Redesigning an antibody Fv against nucleoid-associated protein DSM19430T_32540

The target is the bacterial nucleoid-associated protein DSM19430T_32540: MRGMNDMLRQAQQMQRKMTELQDQLGTRTVEATSGGGMVAVVCNGKQDILSIKIDPAAVDPSDVDMLQDLVLTAINEAIRQSKAMVEKEMGAITGGMKIPGLF

The starting design is an antibody Fv: VH: EVQLVESGAEVKKPGSSVKVSCKASGDTLNNHVLSWVRQAPGQGLEWMGGILPIYDKINYAQKFQGRVTITADESTSTAYMELSSLRSEDTAVYYCARDPNFFATSSNLYGATDVWGQGTTVTVSS VL: QSALTQPASVSGSLGQSVTISCTGSSSDGGKFYGVSWYQQHPGKAPNLMIYDTNRASGVSNRFSGSKSGNTASLTISGLQAEDEADYYCSSRLKIVIYVFGGGTKLTVL

Predicted starting complex, target first:
Amino acid sequence: MRGMNDMLRQAQQMQRKMTELQDQLGTRTVEATSGGGMVAVVCNGKQDILSIKIDPAAVDPSDVDMLQDLVLTAINEAIRQSKAMVEKEMGAITGGMKIPGLF
Amino acid sequence: EVQLVESGAEVKKPGSSVKVSCKASGDTLNNHVLSWVRQAPGQGLEWMGGILPIYDKINYAQKFQGRVTITADESTSTAYMELSSLRSEDTAVYYCARDPNFFATSSNLYGATDVWGQGTTVTVSS
Amino acid sequence: QSALTQPASVSGSLGQSVTISCTGSSSDGGKFYGVSWYQQHPGKAPNLMIYDTNRASGVSNRFSGSKSGNTASLTISGLQAEDEADYYCSSRLKIVIYVFGGGTKLTVL
């Protein structure tokens, strides 16, 4: 009886923490760069791209492919870091269990 | 761990050409800006030109435009600098130098040239 | 025409601090995108000390870089005899276009 009540209380606490994290995903951010800092991208926990900053040294009209590759690299790294941040924080709440559909 | 090893010293006559090689050990050159920088006796560093091999992007300093040719062989991880129509004032140490990986995402090494060859002495005398 | 201007020489006593300046010309279109600093001892290749305002790996915290407007500065505190060398600033004007300053000889008294 007490063991079942403790398990229920723990499940309810976990659910509250998960809801709080999901509500805060839009305000948690990561920053990724490419080209040694020539492109910097900020992404939030919902994987929204919030900003892209490009150093003018990376801009060459005769080689747009190079700029595109740098931007793409930074965006993909920012998304990777966003996913890792959310997974880490979810893991701290669930004790390492993955919850299907949460990502 | 990465080293740039340049070819040996050269003695050249005026009007001839020299071709210096720069081999990367333990890594590739493909994703790195590689520069050639020379230093005449008692003088400062002088950027001559550079290459980013993955895009075949090559630029030369205006002073050397028309006399210098920079190439890279990705299969051997070797870059080359050829300077033609040599004069006595071309007597110098010629360095190759490499930037960090162009696509690195884990460091802010902007504008850094962190690996240098040992230098190749070229002497132009009659 | 783009140029980075450094003083030809600076000197300081053991244990003191010195600052070496590197000033870009506004006539180059103002395209200095970070300044790096190199140390060169006689007969040796240059060695990266500072990139933008950060120390390169393994470089003593006695070396620091700063920038303000069109001027970058290298400050060496607690001068030691081995700091006596030539110091160069450089800047990337475009991805594969660099320029070096004329160099500064540091003498430790």

The site combines a glycine-rich turn and its flanking strands (T33 to M38), a stretch from D55 to D63, and a helix on which M66 and L70 lie among the acidic D65, D69 and E77. Antibody residues are marked heavy or light, and all others belong to the target. Numbering runs sequentially along each chain. All structures and outcomes here are computed predictions, not measurements.

Step 1 combines heavy Y55->G in CDR-H2 with heavy F103->Y in CDR-H3. The original tyrosine rests on D65 and M66 and hydrogen-bonds to D69, while the phenylalanine lies against D69 and L70. Predicted binding is weaker. No reliable pose emerges, so contacts cannot explain the result, although glycine has no side chain to cover the helix.

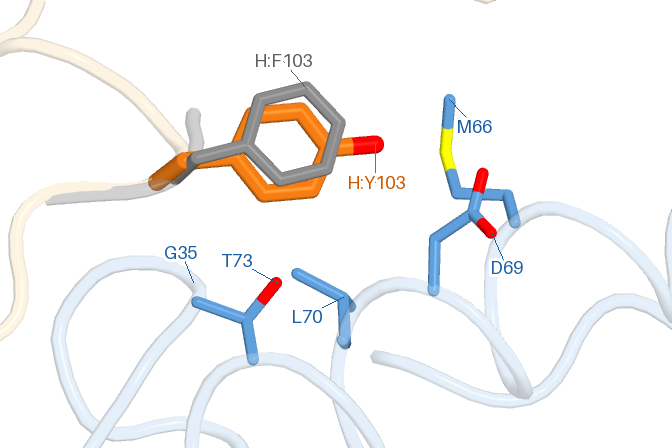
Heavy F103->Y, with the old side chain in gray, the new in orange, and target residues including D69 and L70 in blue. The close-ups each come from a single predicted structure, whose polar contacts are dashed; a bond that most other predictions lack is treated as absent in the text.

Step 2 returns to the starting design with heavy Y55->V and heavy K57->T, replacing the same tyrosine and a CDR-H2 lysine that forms a salt bridge with D60. The variant is predicted to bind much more weakly. Its placement is again uncertain, but these short side chains probably cannot replace the polar links to the target's acids.

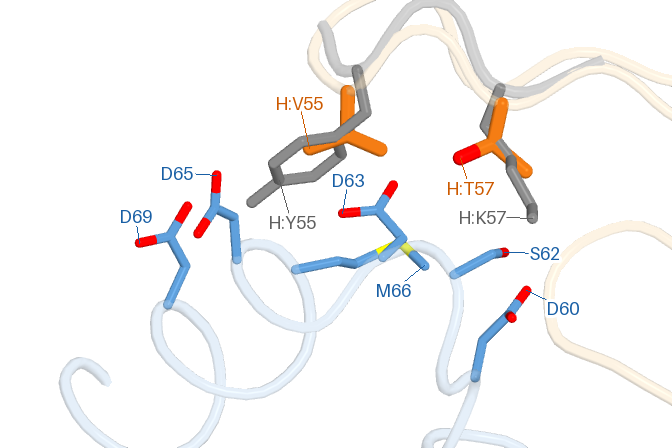
Heavy Y55->V and heavy K57->T, laid onto the earlier pose near D60, D65, M66 and D69.

Step 3 makes heavy A104->S in CDR-H3, light Y33->S in CDR-L1 and light R92->V in CDR-L3. The alanine grazes T33 to G36, the tyrosine leans on D55, and the arginine just reaches M38. Predicted binding is stronger, and this becomes the best design so far. Heavy S104 forms backbone hydrogen bonds with G35 and G36, heavy N108 bonds likewise with G36, and light S33 hydrogen-bonds to D55. Light V92 makes no lasting contact here. Closer pairing with the exposed glycine backbone may help, but the mutations' effects cannot be separated.

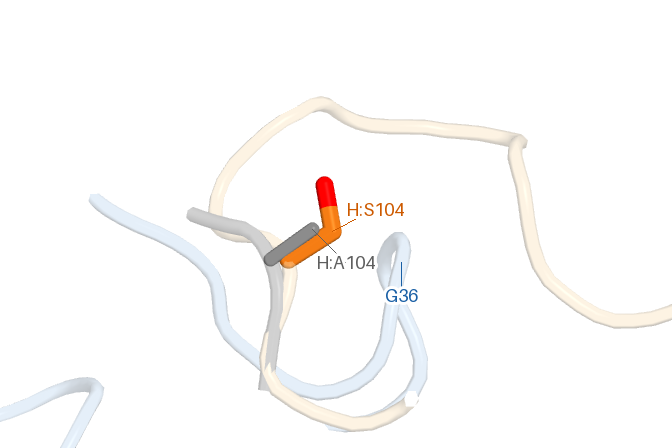
Heavy A104->S beside target G36.

Step 4 tries heavy F103->N and light I95->L. The phenylalanine now touches L70, while the CDR-L3 isoleucine sits among M38, A58 and M66 and bonds through its backbone to A57. Predicted binding is far weaker. The asparagine finds no steady partner and the leucine loses A58. Heavy F102 also leaves M38 and M66, and heavy Y55 loses its bond to D69, suggesting that the whole hydrophobic cluster loosens.

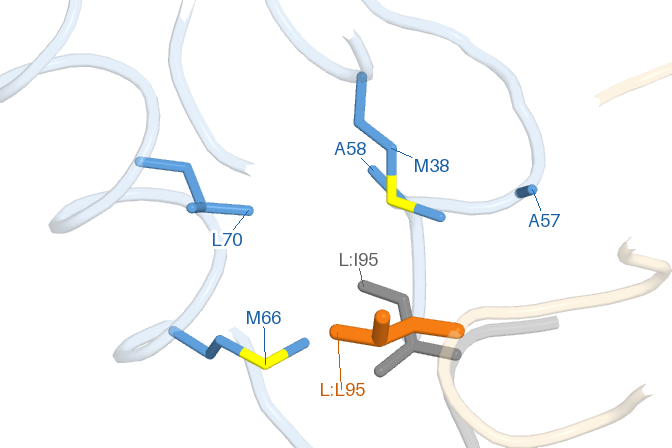
Light I95->L among target M38, A57, A58 and M66.

Step 5 introduces heavy T105->V and heavy Y110->R, both in CDR-H3. The threonine contacts E77 and has a backbone hydrogen bond to T33; the tyrosine covers G37 and M38 and bonds to D55 and the G36 backbone. Predicted binding is essentially unchanged, and neither mutation is kept. Valine preserves the threonine's contacts, while arginine retains M38 and forms a salt bridge with D55, perhaps offsetting lost backbone bonds to G36.

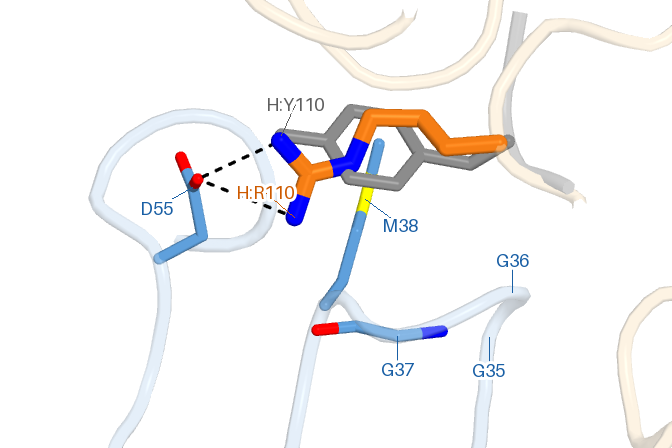
Heavy Y110->R near target G36, G37, M38 and D55.

Step 6 pairs heavy K57->R with heavy F103->T. The lysine at this stage forms salt bridges with D60 and D63 and touches M66, and the phenylalanine rests on L70. This pair is predicted to bind more weakly. Arginine maintains the salt bridges, but threonine only brushes T73, and heavy F102 slips off M38 and M66. Poorer hydrophobic packing seems a likelier cause than altered charge pairing.

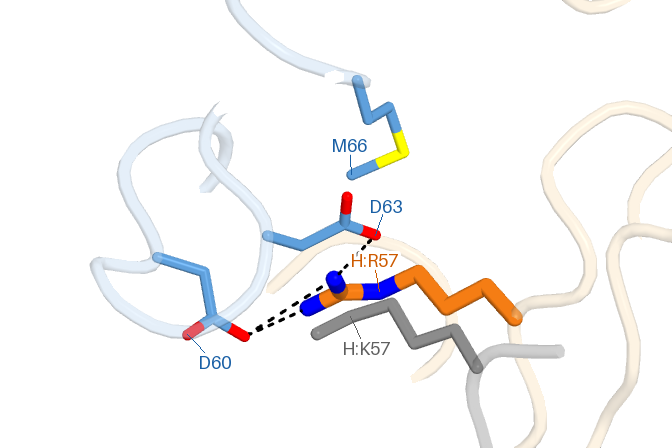
Heavy K57->R with target D60, D63 and M66.

Step 7 makes heavy S104->R and heavy T105->L, where the serine bonds to the G35 and G36 backbone and the threonine meets T33 and E77. Predicted binding becomes much weaker. Leucine keeps those threonine contacts and adds S34, whereas arginine merely skims the turn. The larger side chains may prevent the close approach that backbone pairing requires.

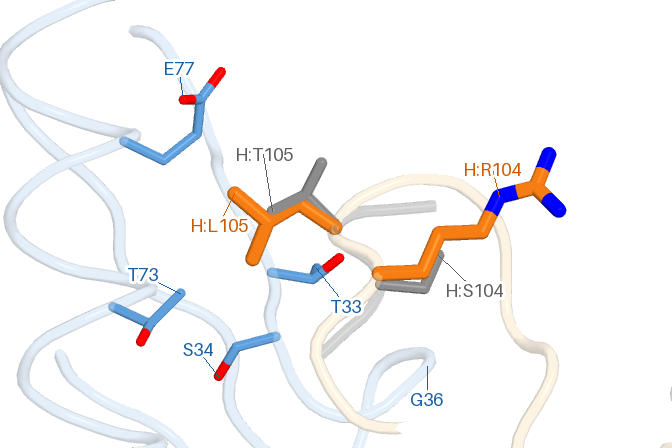
Heavy S104->R and heavy T105->L near target T33, S34, G36 and E77.

Step 8 tests heavy F102->W and heavy S106->N in CDR-H3. The phenylalanine lies against M38, M66 and L70, and the serine lightly touches T33, G36 and G37. The result is weaker predicted binding. Tryptophan gains a backbone bond to G35 but loses M38, while asparagine stays peripheral. The larger ring may fit less well, though the contacts do not settle this.

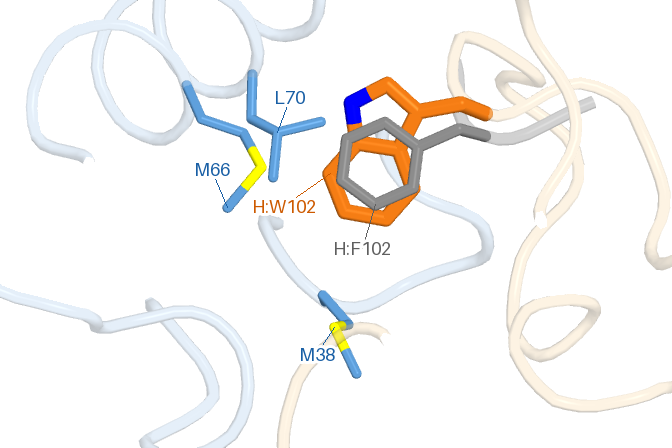
Heavy F102->W with target M38, M66 and L70.

Step 9 combines heavy Y110->R with heavy G111->L. The tyrosine engages G36 to M38 and D55, and the glycine has no consistent target contact. The variant is predicted to bind more tightly and becomes the best design so far. Arginine now only grazes G36 and G37, and heavy S104 loses its backbone bonds, but leucine covers G35, G36 and M38 and bonds to the G36 backbone. Together the mutations appear to shift the hold on the turn to a nonpolar residue that suits methionine.

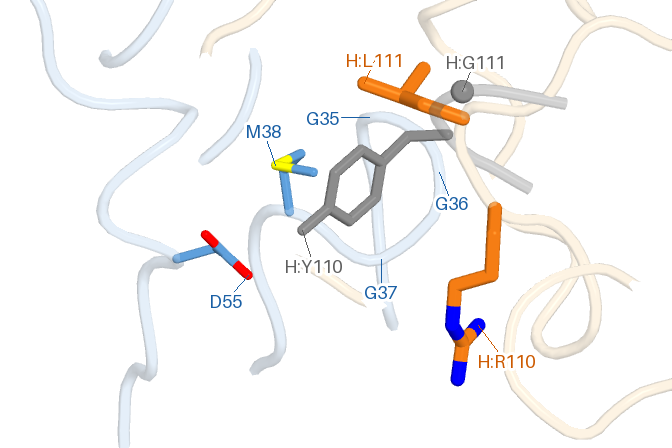
Heavy Y110->R and heavy G111->L beside target G35 to M38 and D55.

Step 10 makes heavy F103->S and heavy T105->Y, replacing residues that rest on L70 and E77, respectively. Predicted binding is weaker. Tyrosine reaches T73 as well as E77 and makes a backbone bond to T33, but serine holds no steady contact, and heavy F102 loses M66 and its bond to G35. Gains at the edge apparently fail to repay losses on the hydrophobic patch.

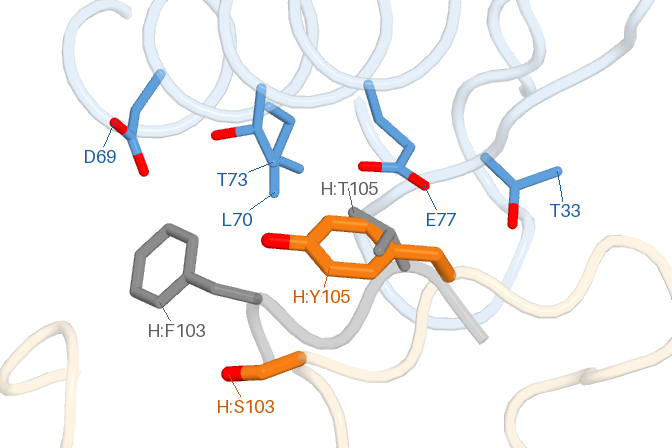
Heavy F103->S and heavy T105->Y near target T33, L70, T73 and E77.

Step 11 introduces heavy F102->I and heavy L109->V. The phenylalanine contacts G35, M66 and L70, while the CDR-H3 leucine skims G36 and G37. Predicted binding is stronger, so both mutations join the best design so far. Isoleucine keeps L70 and the backbone bond to G35 but gives up M66, and valine remains marginal. Heavy Y55 now settles against D65 and heavy F103 against D69, so the smaller residues may let their neighbors seat better.

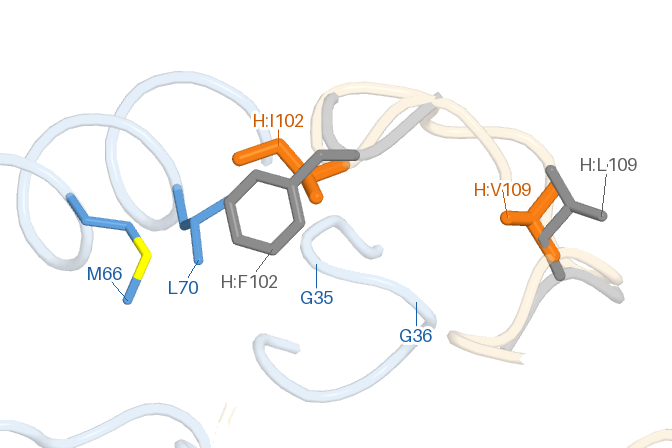
Heavy F102->I and heavy L109->V with target G35, G36, M66 and L70.

Step 12 tries heavy K57->M, light S33->W and light K94->F. The heavy lysine pairs with D60 and D63, the serine bonds to D55, and the light lysine, in CDR-L3, bonds to the V59 backbone. The design is predicted to bind far more weakly. The antibody adopts a different pose, with methionine on M90, tryptophan on L8, A11, Q12 and Q15, and phenylalanine on M18, Q22 and M90. Removing these polar anchors together probably erases its preference for the original site.

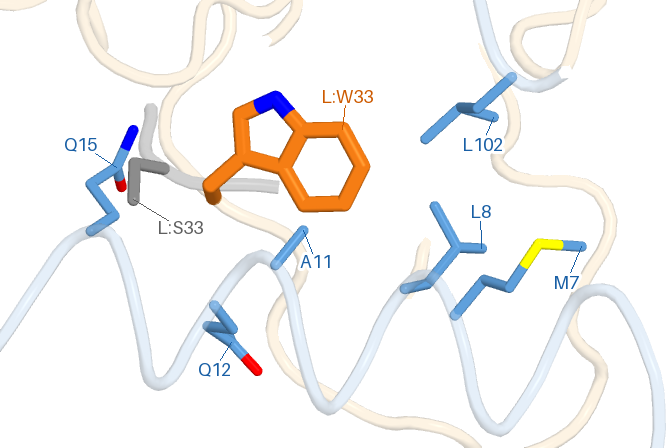
Light S33->W near target L8, A11, Q12 and Q15, with the old binder laid onto the new pose.

Step 13 makes heavy K57->Y, heavy S104->T and light S33->V. The lysine bridges to D60 and D63, the heavy serine now just brushes T33 to G35, and the light serine bonds to D55. Much weaker binding is predicted. There is no dependable pose to inspect, but tyrosine lacks the lysine's charge and valine the serine's hydroxyl, which may leave the aspartates without partners.

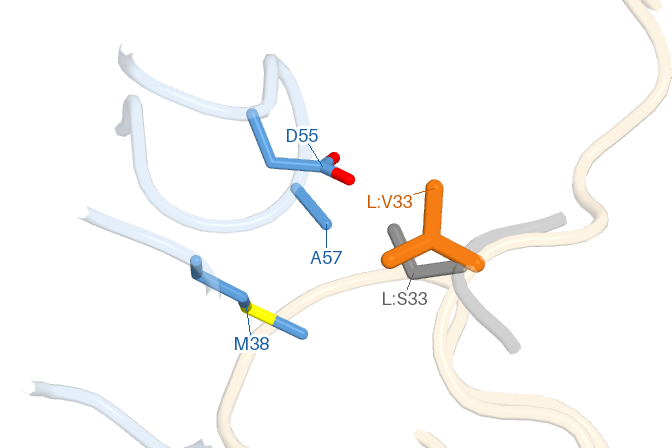
Light S33->V, laid onto the earlier pose near target M38, D55 and A57.

Step 14 pairs light K94->Y with light I95->F. The lysine bonds to the V59 backbone, and the isoleucine nestles among M38, A58 and M66. Predicted binding is far weaker. Tyrosine trades the hydrogen bond for contact with A57, while phenylalanine keeps the isoleucine's partners and adds G35 and L70. The lost bond or crowding by the rings could be responsible; touching more residues need not mean fitting better.

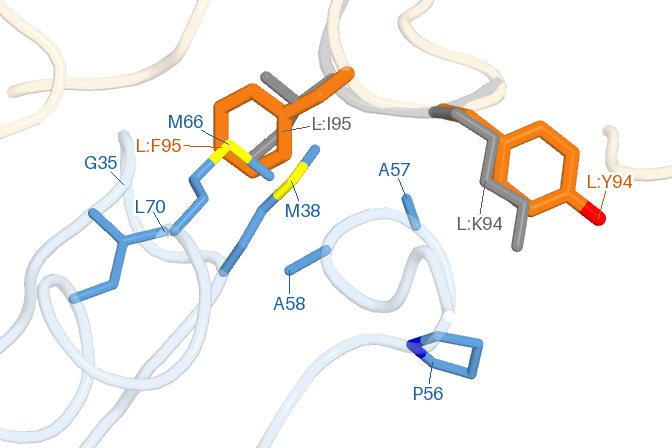
Light K94->Y and light I95->F among target M38, A57, A58, M66 and L70.

Step 15 tests heavy F103->Q and light K94->I, replacing the ring on D69 and L70 and the amine bonded to V59. This variant is predicted to bind more weakly. Glutamine hydrogen-bonds to D69 but leaves L70, isoleucine lies along A57, V59 and D60 without the hydrogen bond, and light I95 loses M38. Each position seems to prefer its original chemistry.

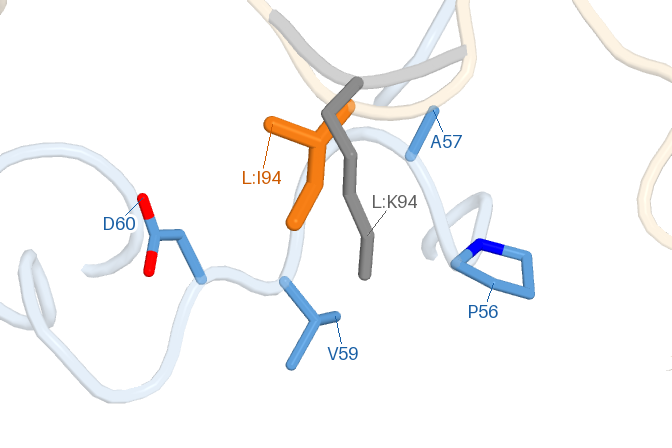
Light K94->I beside target P56, A57, V59 and D60.

The best design overall comes from step 11 and is predicted to bind much more tightly than the start, with a confidently modelled interface. It carries heavy F102->I, A104->S, L109->V, Y110->R and G111->L, together with light Y33->S and R92->V.

Its sequence is: VH: EVQLVESGAEVKKPGSSVKVSCKASGDTLNNHVLSWVRQAPGQGLEWMGGILPIYDKINYAQKFQGRVTITADESTSTAYMELSSLRSEDTAVYYCARDPNIFSTSSNVRLATDVWGQGTTVTVSS VL: QSALTQPASVSGSLGQSVTISCTGSSSDGGKFSGVSWYQQHPGKAPNLMIYDTNRASGVSNRFSGSKSGNTASLTISGLQAEDEADYYCSSVLKIVIYVFGGGTKLTVL

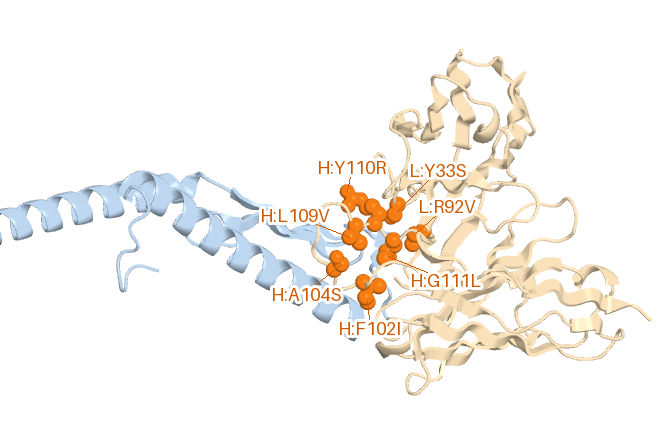
The final complex, with the target in pale blue, the antibody in pale orange, and side chains that differ from the start as orange spheres.

Against this target, the predictions favor a closely fitted hydrophobic center ringed by polar anchors, although no mutation is tested alone. Aliphatic side chains at heavy L111, light V92 and light I95 surround M38, while heavy I102 and the aromatic heavy F103 cover L70. The CDR-H3 backbone hydrogen-bonds to G35 and G36. Around this center, the predictions favor tyrosine at heavy 55 for D65, M66 and D69, a positive charge at heavy 57 for D60 and D63, a small hydroxyl side chain at light 33 for D55, and lysine at light 94 for the V59 backbone. They disfavor designs that strip these anchors, make heavy 103 polar, or put bulkier side chains at heavy 102, heavy 104, heavy 105 or light 95.